A nanobody against a gene transfer agent family protein from Asticcacaulis

The surface covered by the nanobody combined an acidic helical patch, neighboring hydrophobic side chains, and a long loop rich in lysine and glycine. The structures and binding effects described here, however plausible, were computed and not measured.

Target sequence: MTIKARGGDFVTIDGGKHAVLLTLRGLAAVEDESGFNGVDEIAVAVLNAHVKTFNRLLVECLVDGGLEREAATVLNVSSAEFQAAFQVVKTLVMQLFPKKAGAGGGEKVRKTPGATSGPTG

Starting binder sequence: QVQLVESGGGLVQSGDSLRLSCTASGRTLKFYEVGWYRQAPGKRRELVADINVAGEIDYADSVKGRFTISRDNTKDTVYLQMNSLKPEDTAVYYCNADRQWSGLNYWGKGTQVTVSS

Structure prediction before any mutation:
């Protein structure tokens, strides 16, 4: 399976093209290193351009994309490369929150992992 | 636990505007996907507008161009600006907050919107 078929992408760092893949392993590693409580908090931090959290997640995504961990931790995203790398990582994070299929018409069922309090109307 | 309170409903005439508010107490809404739903008498509850954690917005086709959802995380409030209201917009409007990766989902009690001809 290609990186793209697995929901991954590529980033350019120091002119080199690197595969990135967002996984539950990588998210858990970021959770362990921070004070974040769960995926939702990590995602919001990344989406708001919290640089420390972005860097931590990028390292994990590079490792899951196949880069050796020592190499991933010493790579340095230049300011010139940051916008493109950030957009790639942002897109990966956005896959964790799929849009509801078409708003409108009758009730639409969206798969969720947890219980709901449910509407009583 | 999150309690959601909708406000801003009322009786208006066709063509008027209303702004609904959904305010959370007890916990912040910034980690939640928030949606406005409506239910008219004799009809199923339907999604009207949704804003996810990433800030992506989705609207029902029937309200596109007339309604705008927005969020203010500093006030833990999500708004629905409803312009060019039509009699078919008459419904009880409900706020839903969903924190997908924690399995938490909450509904407000609803606010009535009535649009007369």

Residues are numbered sequentially along each chain, not by an antibody scheme. Every edit was made in the binder and compared with the reference, the best design up to that point.

In the first trial, phenylalanine 31 to asparagine in CDR1 and glutamate 56 to tryptophan in CDR2 left the predicted hold on the target about as it was. Asn31 only grazed target Asp40, Glu41 and Val44, against which the ring had rested. In a shifted pose, Trp56 lay against target Lys99 and Arg110, whereas the glutamate had met Met94. A loss and a gain may have cancelled, and neither edit was kept.

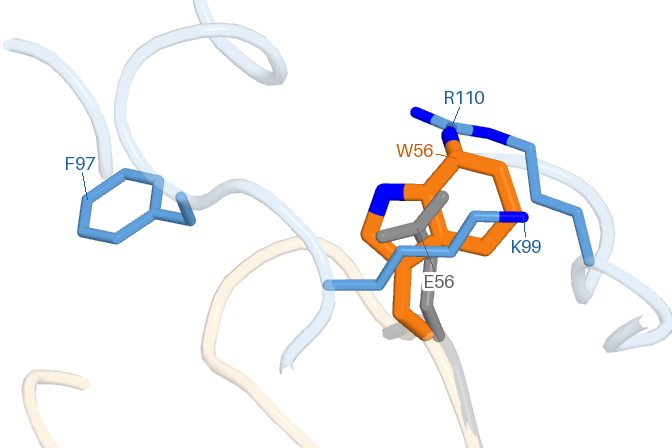
Glutamate 56 to tryptophan near target Phe97, Lys99 and Arg110, with the old binder laid onto the new pose, the old side chain gray, the new one orange and target residues blue. Dashes in these pictures mark polar contacts in a single prediction; some don't hold up in repeat predictions, and the text doesn't count them.

The tyrosine 106 to tryptophan variant showed essentially unchanged predicted binding. The tyrosine had brushed target Ser117 and the larger ring lay on Gly118, but binder Gln100 lost its hydrogen bond to the backbone of target Leu96. The reference stood.

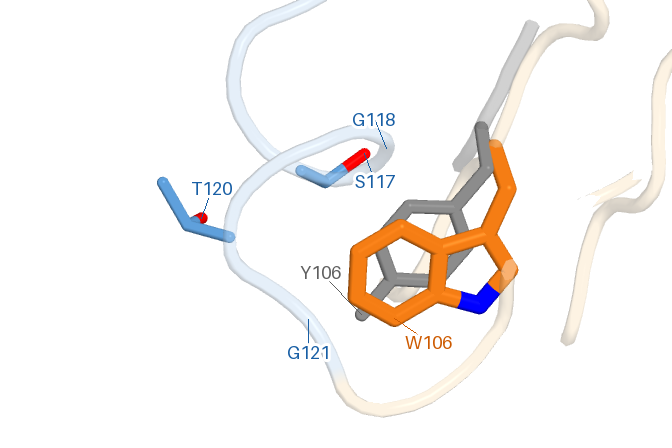
Tyrosine 106 to tryptophan beside target Ser117, Gly118 and Thr120.

Leucine 104 to asparagine, in CDR3, also made little difference to modelled binding. Neither side chain touched the target steadily, which probably explained the tolerance, and the edit was dropped.

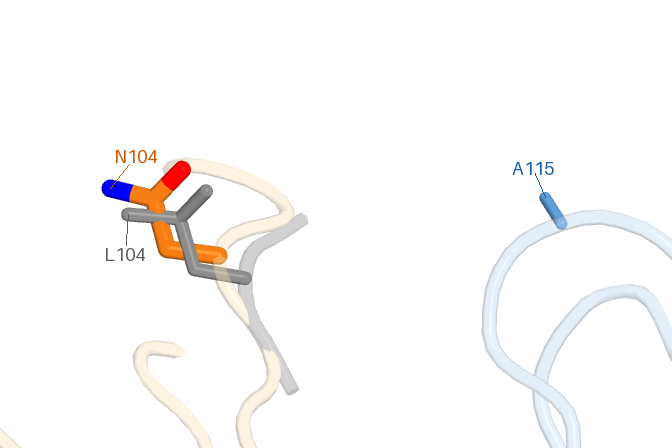
Leucine 104 to asparagine near target Ala115.

With arginine 99 to glycine and glycine 103 to lysine, both in CDR3, predicted affinity fell far below the reference. Arg99 had formed salt bridges with target Asp40 and Glu41 and a hydrogen bond to the backbone of Asn37, while binder Gly103 had scarcely reached the target. The discarded variant had no reliable pose. Losing the arginine was the likelier cause, though this pair could not prove it.

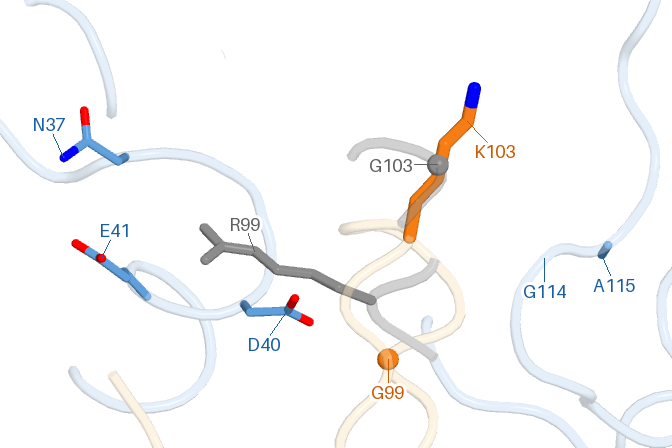
Arginine 99 to glycine and glycine 103 to lysine, with target Asn37, Asp40, Glu41 and Ala115.

The variant carrying aspartate 58 to glutamine, in CDR2, and glycine 103 to phenylalanine roughly kept its predicted affinity. The aspartate had rested on target Ala103; the glutamine also reached Lys99 and hydrogen-bonded to the backbone of Lys100. That target lysine exchanged its salt bridge with binder Asp50 for one with binder Asp98, and Phe103 found no steady partner. Neither edit was retained.

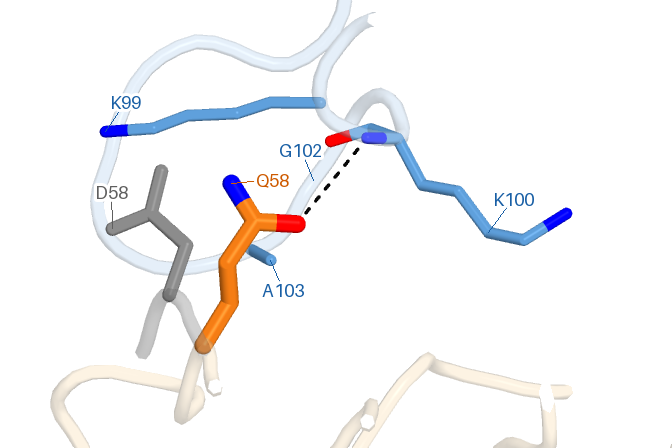
Aspartate 58 to glutamine among target Lys99, Lys100 and Ala103.

Tryptophan 101 to methionine, in CDR3, was predicted to weaken binding. The tryptophan had lain against target Val39, Asp40, Leu96 and Phe97 and hydrogen-bonded to the Leu96 backbone. With methionine the pose became uncertain, suggesting that a slender, flexible chain could not replace a broad ring on this largely hydrophobic patch. Trp101 stayed.

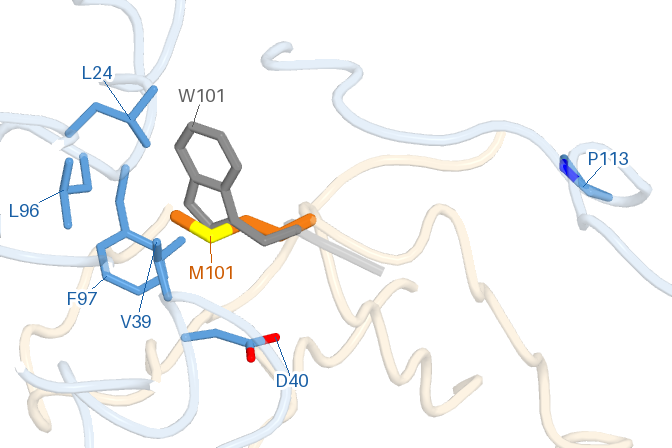
Tryptophan 101 to methionine, with target Val39, Asp40, Leu96 and Phe97.

Phenylalanine 31 to tyrosine together with aspartate 58 to tyrosine tightened the predicted hold. Tyr31 preserved the contacts with target Asp40, Glu41 and Val44, while Tyr58 added target Lys100 to the existing contact with Ala103. An aromatic face can suit the long hydrocarbon stem of a lysine, but the pose also moved and neither edit could take sole credit. This variant became the reference.

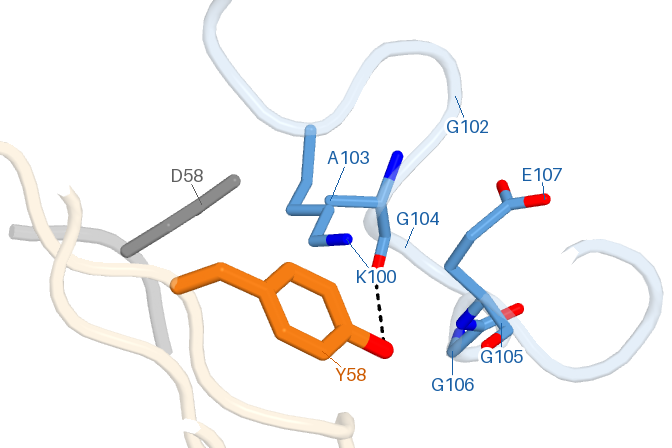
Aspartate 58 to tyrosine beside target Lys100, Ala103 and the adjoining glycines.

The variant with tyrosine 31 to arginine and asparagine 96 to methionine, the latter in CDR3, showed far poorer predicted binding. Tyr31 had covered the acidic helix, whereas Asn96 had only skimmed target Lys111. Arginine might have seemed a match for that helix, but no dependable pose emerged to show which edit was responsible. Both were discarded.

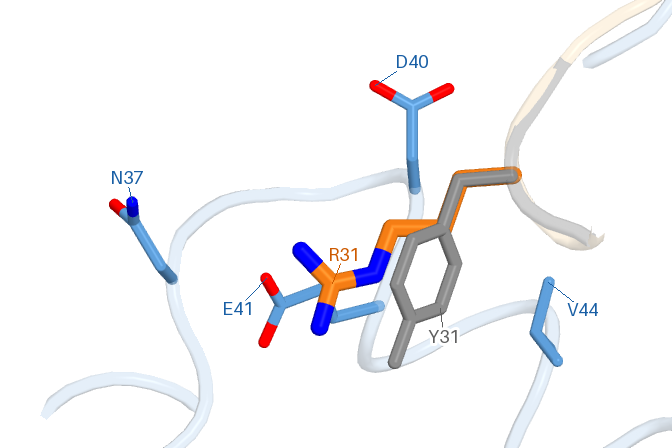
Tyrosine 31 to arginine near target Asp40, Glu41 and Val44, with the variant laid onto the earlier pose.

Tyrosine 58 to arginine with tyrosine 59 to tryptophan reduced modelled binding. Arg58 still touched target Lys100 but brought a positive charge close to it, so repulsion was a plausible cause. Trp59, like the tyrosine before it, barely met the target loop. The pose shifted, binder Glu56 left target Met94, and the reference stood.

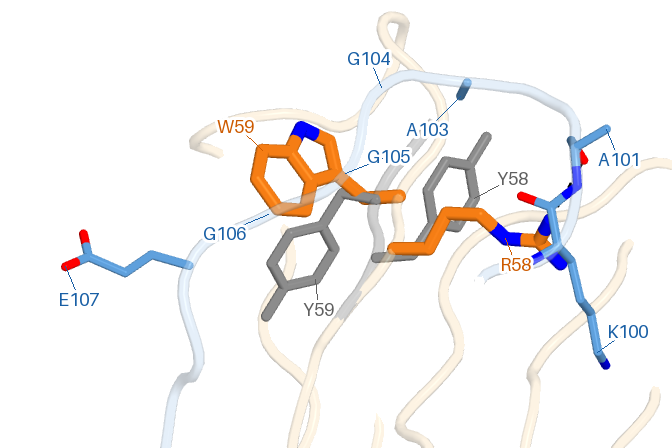
Tyrosine 58 to arginine and tyrosine 59 to tryptophan near target Lys100, Ala103 and Gly104, with the old binder laid onto the new pose.

With glycine 103 to lysine and asparagine 105 to glutamate, in CDR3, predicted affinity remained near that of the reference. Position 103 had no steady contact before or after, while Glu105 settled against target Lys111, which the asparagine had only grazed. The pair was not kept, but the tolerance of Lys103 pointed to Arg99 as the source of the earlier loss.

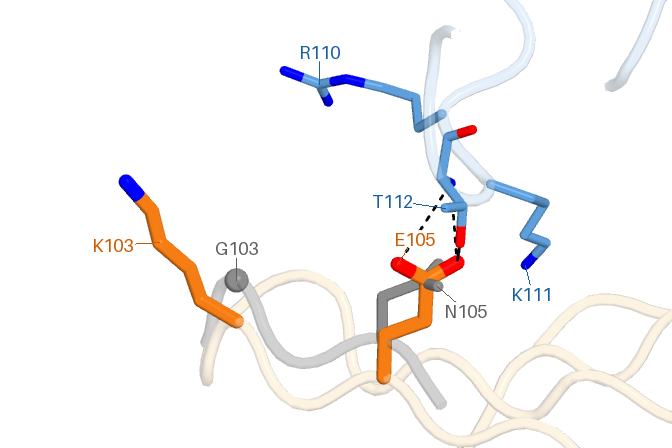
Glycine 103 to lysine and asparagine 105 to glutamate near target Arg110, Lys111 and Thr112.

The tyrosine 58 to glutamine variant lost predicted affinity. Glutamine touched target Lys100 and hydrogen-bonded to its backbone, but gave up Ala103. This lone edit, which was rejected, suggested that a ring served the loop better than a polar side chain did.

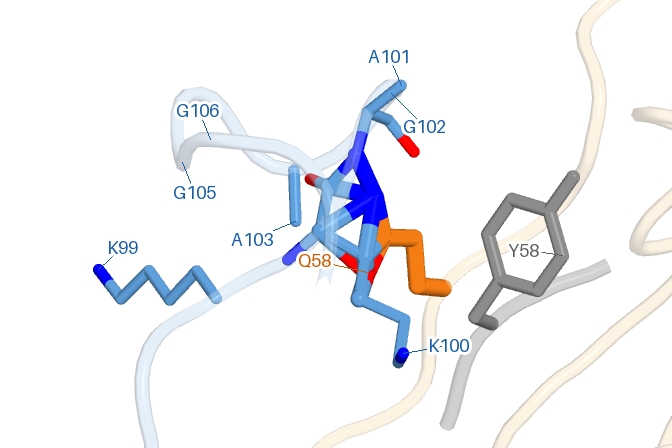
Tyrosine 58 to glutamine beside target Lys99, Lys100 and Ala103.

Tyrosine 58 to phenylalanine, with glutamine 100 to lysine in CDR3, strengthened predicted binding. In a shifted pose, Phe58 stayed on target Lys100 and met Ala101 and Gly102 in place of Ala103. The binder's new Lys100 lay against target Phe97, replacing the glutamine's hydrogen bond to the Leu96 backbone, and binder Ser102 gained a backbone hydrogen bond to target Asp40. The contributions could not be separated, and both edits entered the reference.

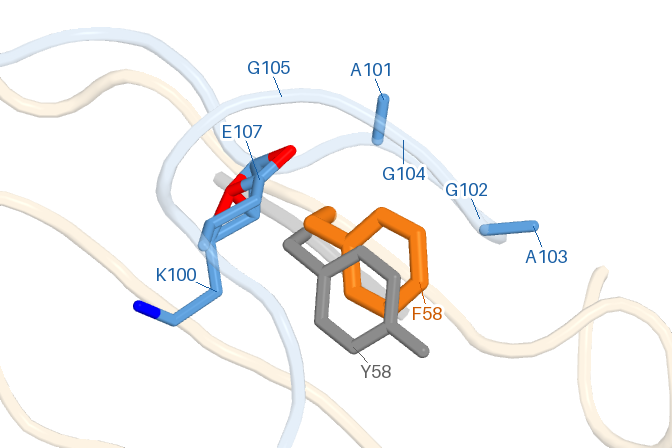
Tyrosine 58 to phenylalanine beside target Lys100, Ala101 and Gly102.

Arginine 99 to glycine, now alone, left the predicted hold far looser. The salt bridges to target Asp40 and Glu41 and the hydrogen bond to Asn37 vanished, and binder Ser102 lost its bond to Asp40 as the pose moved. The arginine appeared to anchor CDR3 on the acidic patch, and it was retained.

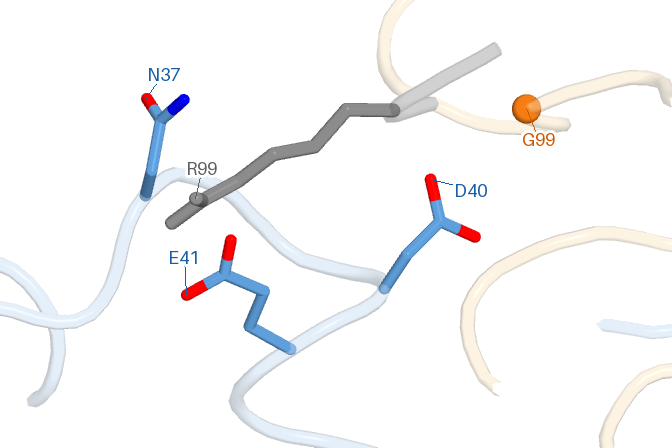
Arginine 99 to glycine, with target Asn37, Asp40 and Glu41.

The variant with tyrosine 31 to leucine and tryptophan 101 to tyrosine showed poorer predicted binding. Leu31 kept target Glu41 and Val44 but lost Asp40, while Tyr101 reproduced the tryptophan's contacts in a shifted pose. Smaller side chains may have covered the surface less fully, though the cost could not be assigned to either. Neither was kept.

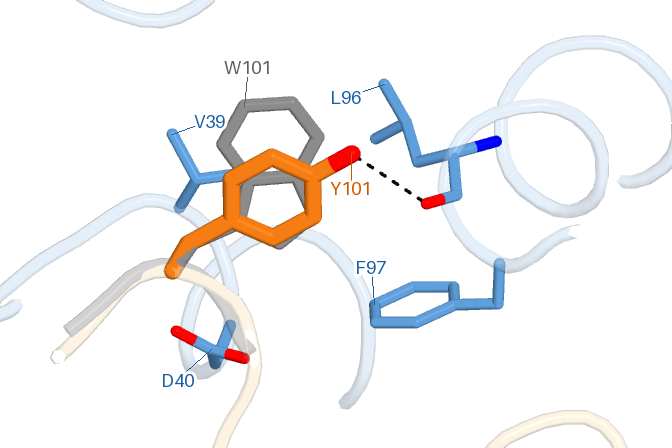
Tryptophan 101 to tyrosine against target Val39, Asp40, Leu96 and Phe97.

Glutamate 56 to tryptophan, on its own, improved modelled binding. Both residues touched target Met94 and Lys99, but the indole probably offered more nonpolar surface to the methionine and the lysine stem. The pose adjusted, and binder Asn52 gained a hydrogen bond to the backbone of target Pro98. The edit joined the reference; in the first trial, its benefit may have been masked by Asn31 or by the different background.

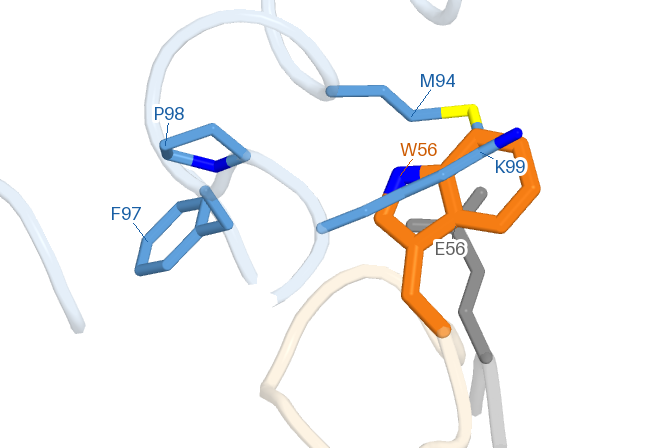
Glutamate 56 to tryptophan beside target Met94, Phe97, Pro98 and Lys99.

With asparagine 52 to aspartate in CDR2 and asparagine 105 to leucine, predicted affinity dropped steeply. Asn52 had hydrogen-bonded to the backbone of target Phe97 and Pro98. Aspartate, which cannot donate such bonds to carbonyls, lost steady contact, and the shifted pose brought the Lys100 residues of binder and target close together. Position 105 had no steady contact either way, making Asp52 the likelier cause. Both edits were dropped.

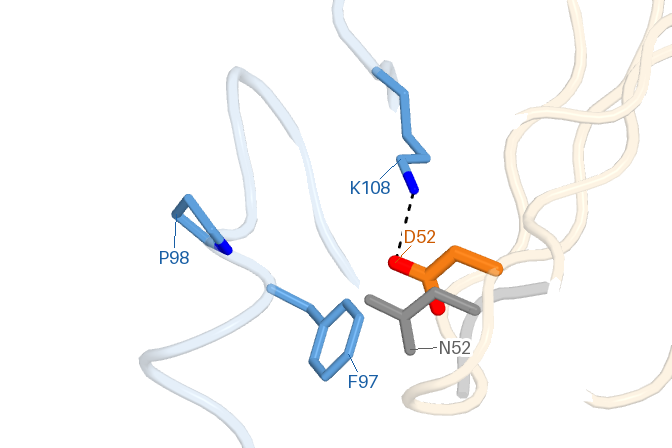
Asparagine 52 to aspartate near target Phe97, Pro98 and Lys108.

The variant with asparagine 96 to glycine and serine 102 to tyrosine, both in CDR3, lost much of its predicted affinity. Tyr102 bonded to the backbone of target Asn37, replacing the serine's backbone bond to Asp40. Binder Arg99 lost its bond to Asn37, and binder Trp101 its bond to Asp40. Position 96 had no steady target contact, but added flexibility there or bulk at 102 could have disturbed the loop. The reference stood.

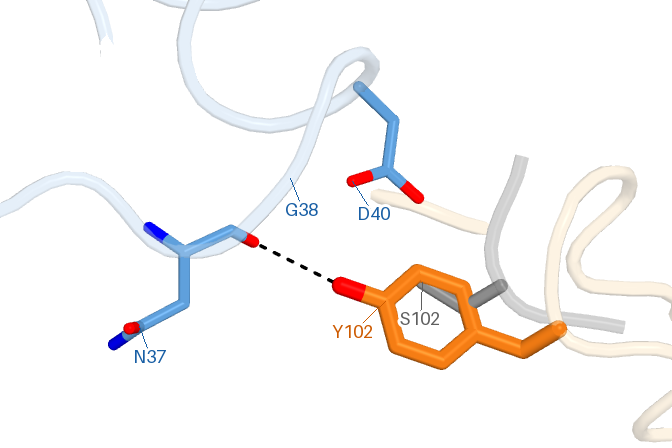
Serine 102 to tyrosine near target Asn37, Gly38 and Asp40.

Arginine 99 to asparagine was predicted to weaken binding greatly. The shorter, neutral side chain still touched target Asp40, but the salt bridges and the bond to Asn37 were gone. Polarity alone seemed unable to replace arginine's charge and reach, and the edit was rejected.

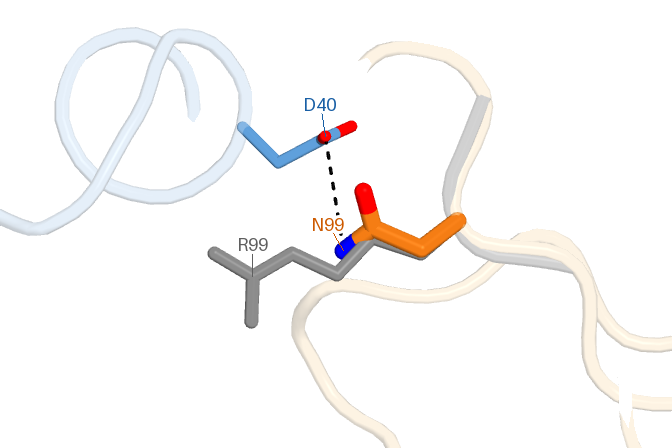
Arginine 99 to asparagine near target Asp40, with the old binder laid onto the new pose.

The best design thus carried phenylalanine 31 to tyrosine, glutamate 56 to tryptophan, aspartate 58 to phenylalanine and glutamine 100 to lysine. It was predicted to bind far better than the starting binder, with a confidently modelled interface.

Final binder sequence: QVQLVESGGGLVQSGDSLRLSCTASGRTLKYYEVGWYRQAPGKRRELVADINVAGWIFYADSVKGRFTISRDNTKDTVYLQMNSLKPEDTAVYYCNADRKWSGLNYWGKGTQVTVSS

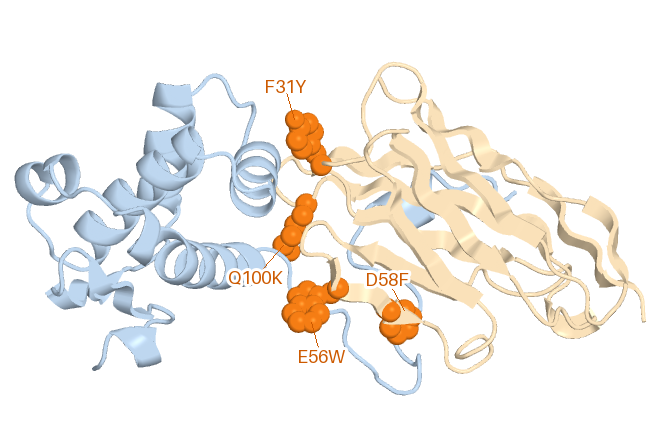
The final complex, with the target pale blue, the binder pale orange and the side chains that differ from the start as orange spheres.

Overall, the predictions favored a binder with Arg99 to engage target Asp40 and Glu41, and Trp101 to cover target Val39, Leu96 and Phe97. They favored aromatic rings at binder position 31 against the acidic helix, at 56 against target Met94 and Lys99, and at 58 against target Lys100. Paired edits also supported a hydrogen-bond donor at 52, lysine at 100 beside target Phe97, and keeping Asn96 and Ser102. Changes at binder positions 103 to 106 offered no evident gain. The changes to avoid were shortening or neutralizing Arg99, trading the interface rings for smaller or more flexible side chains and, probably, placing a positive charge beside the target's Lys100.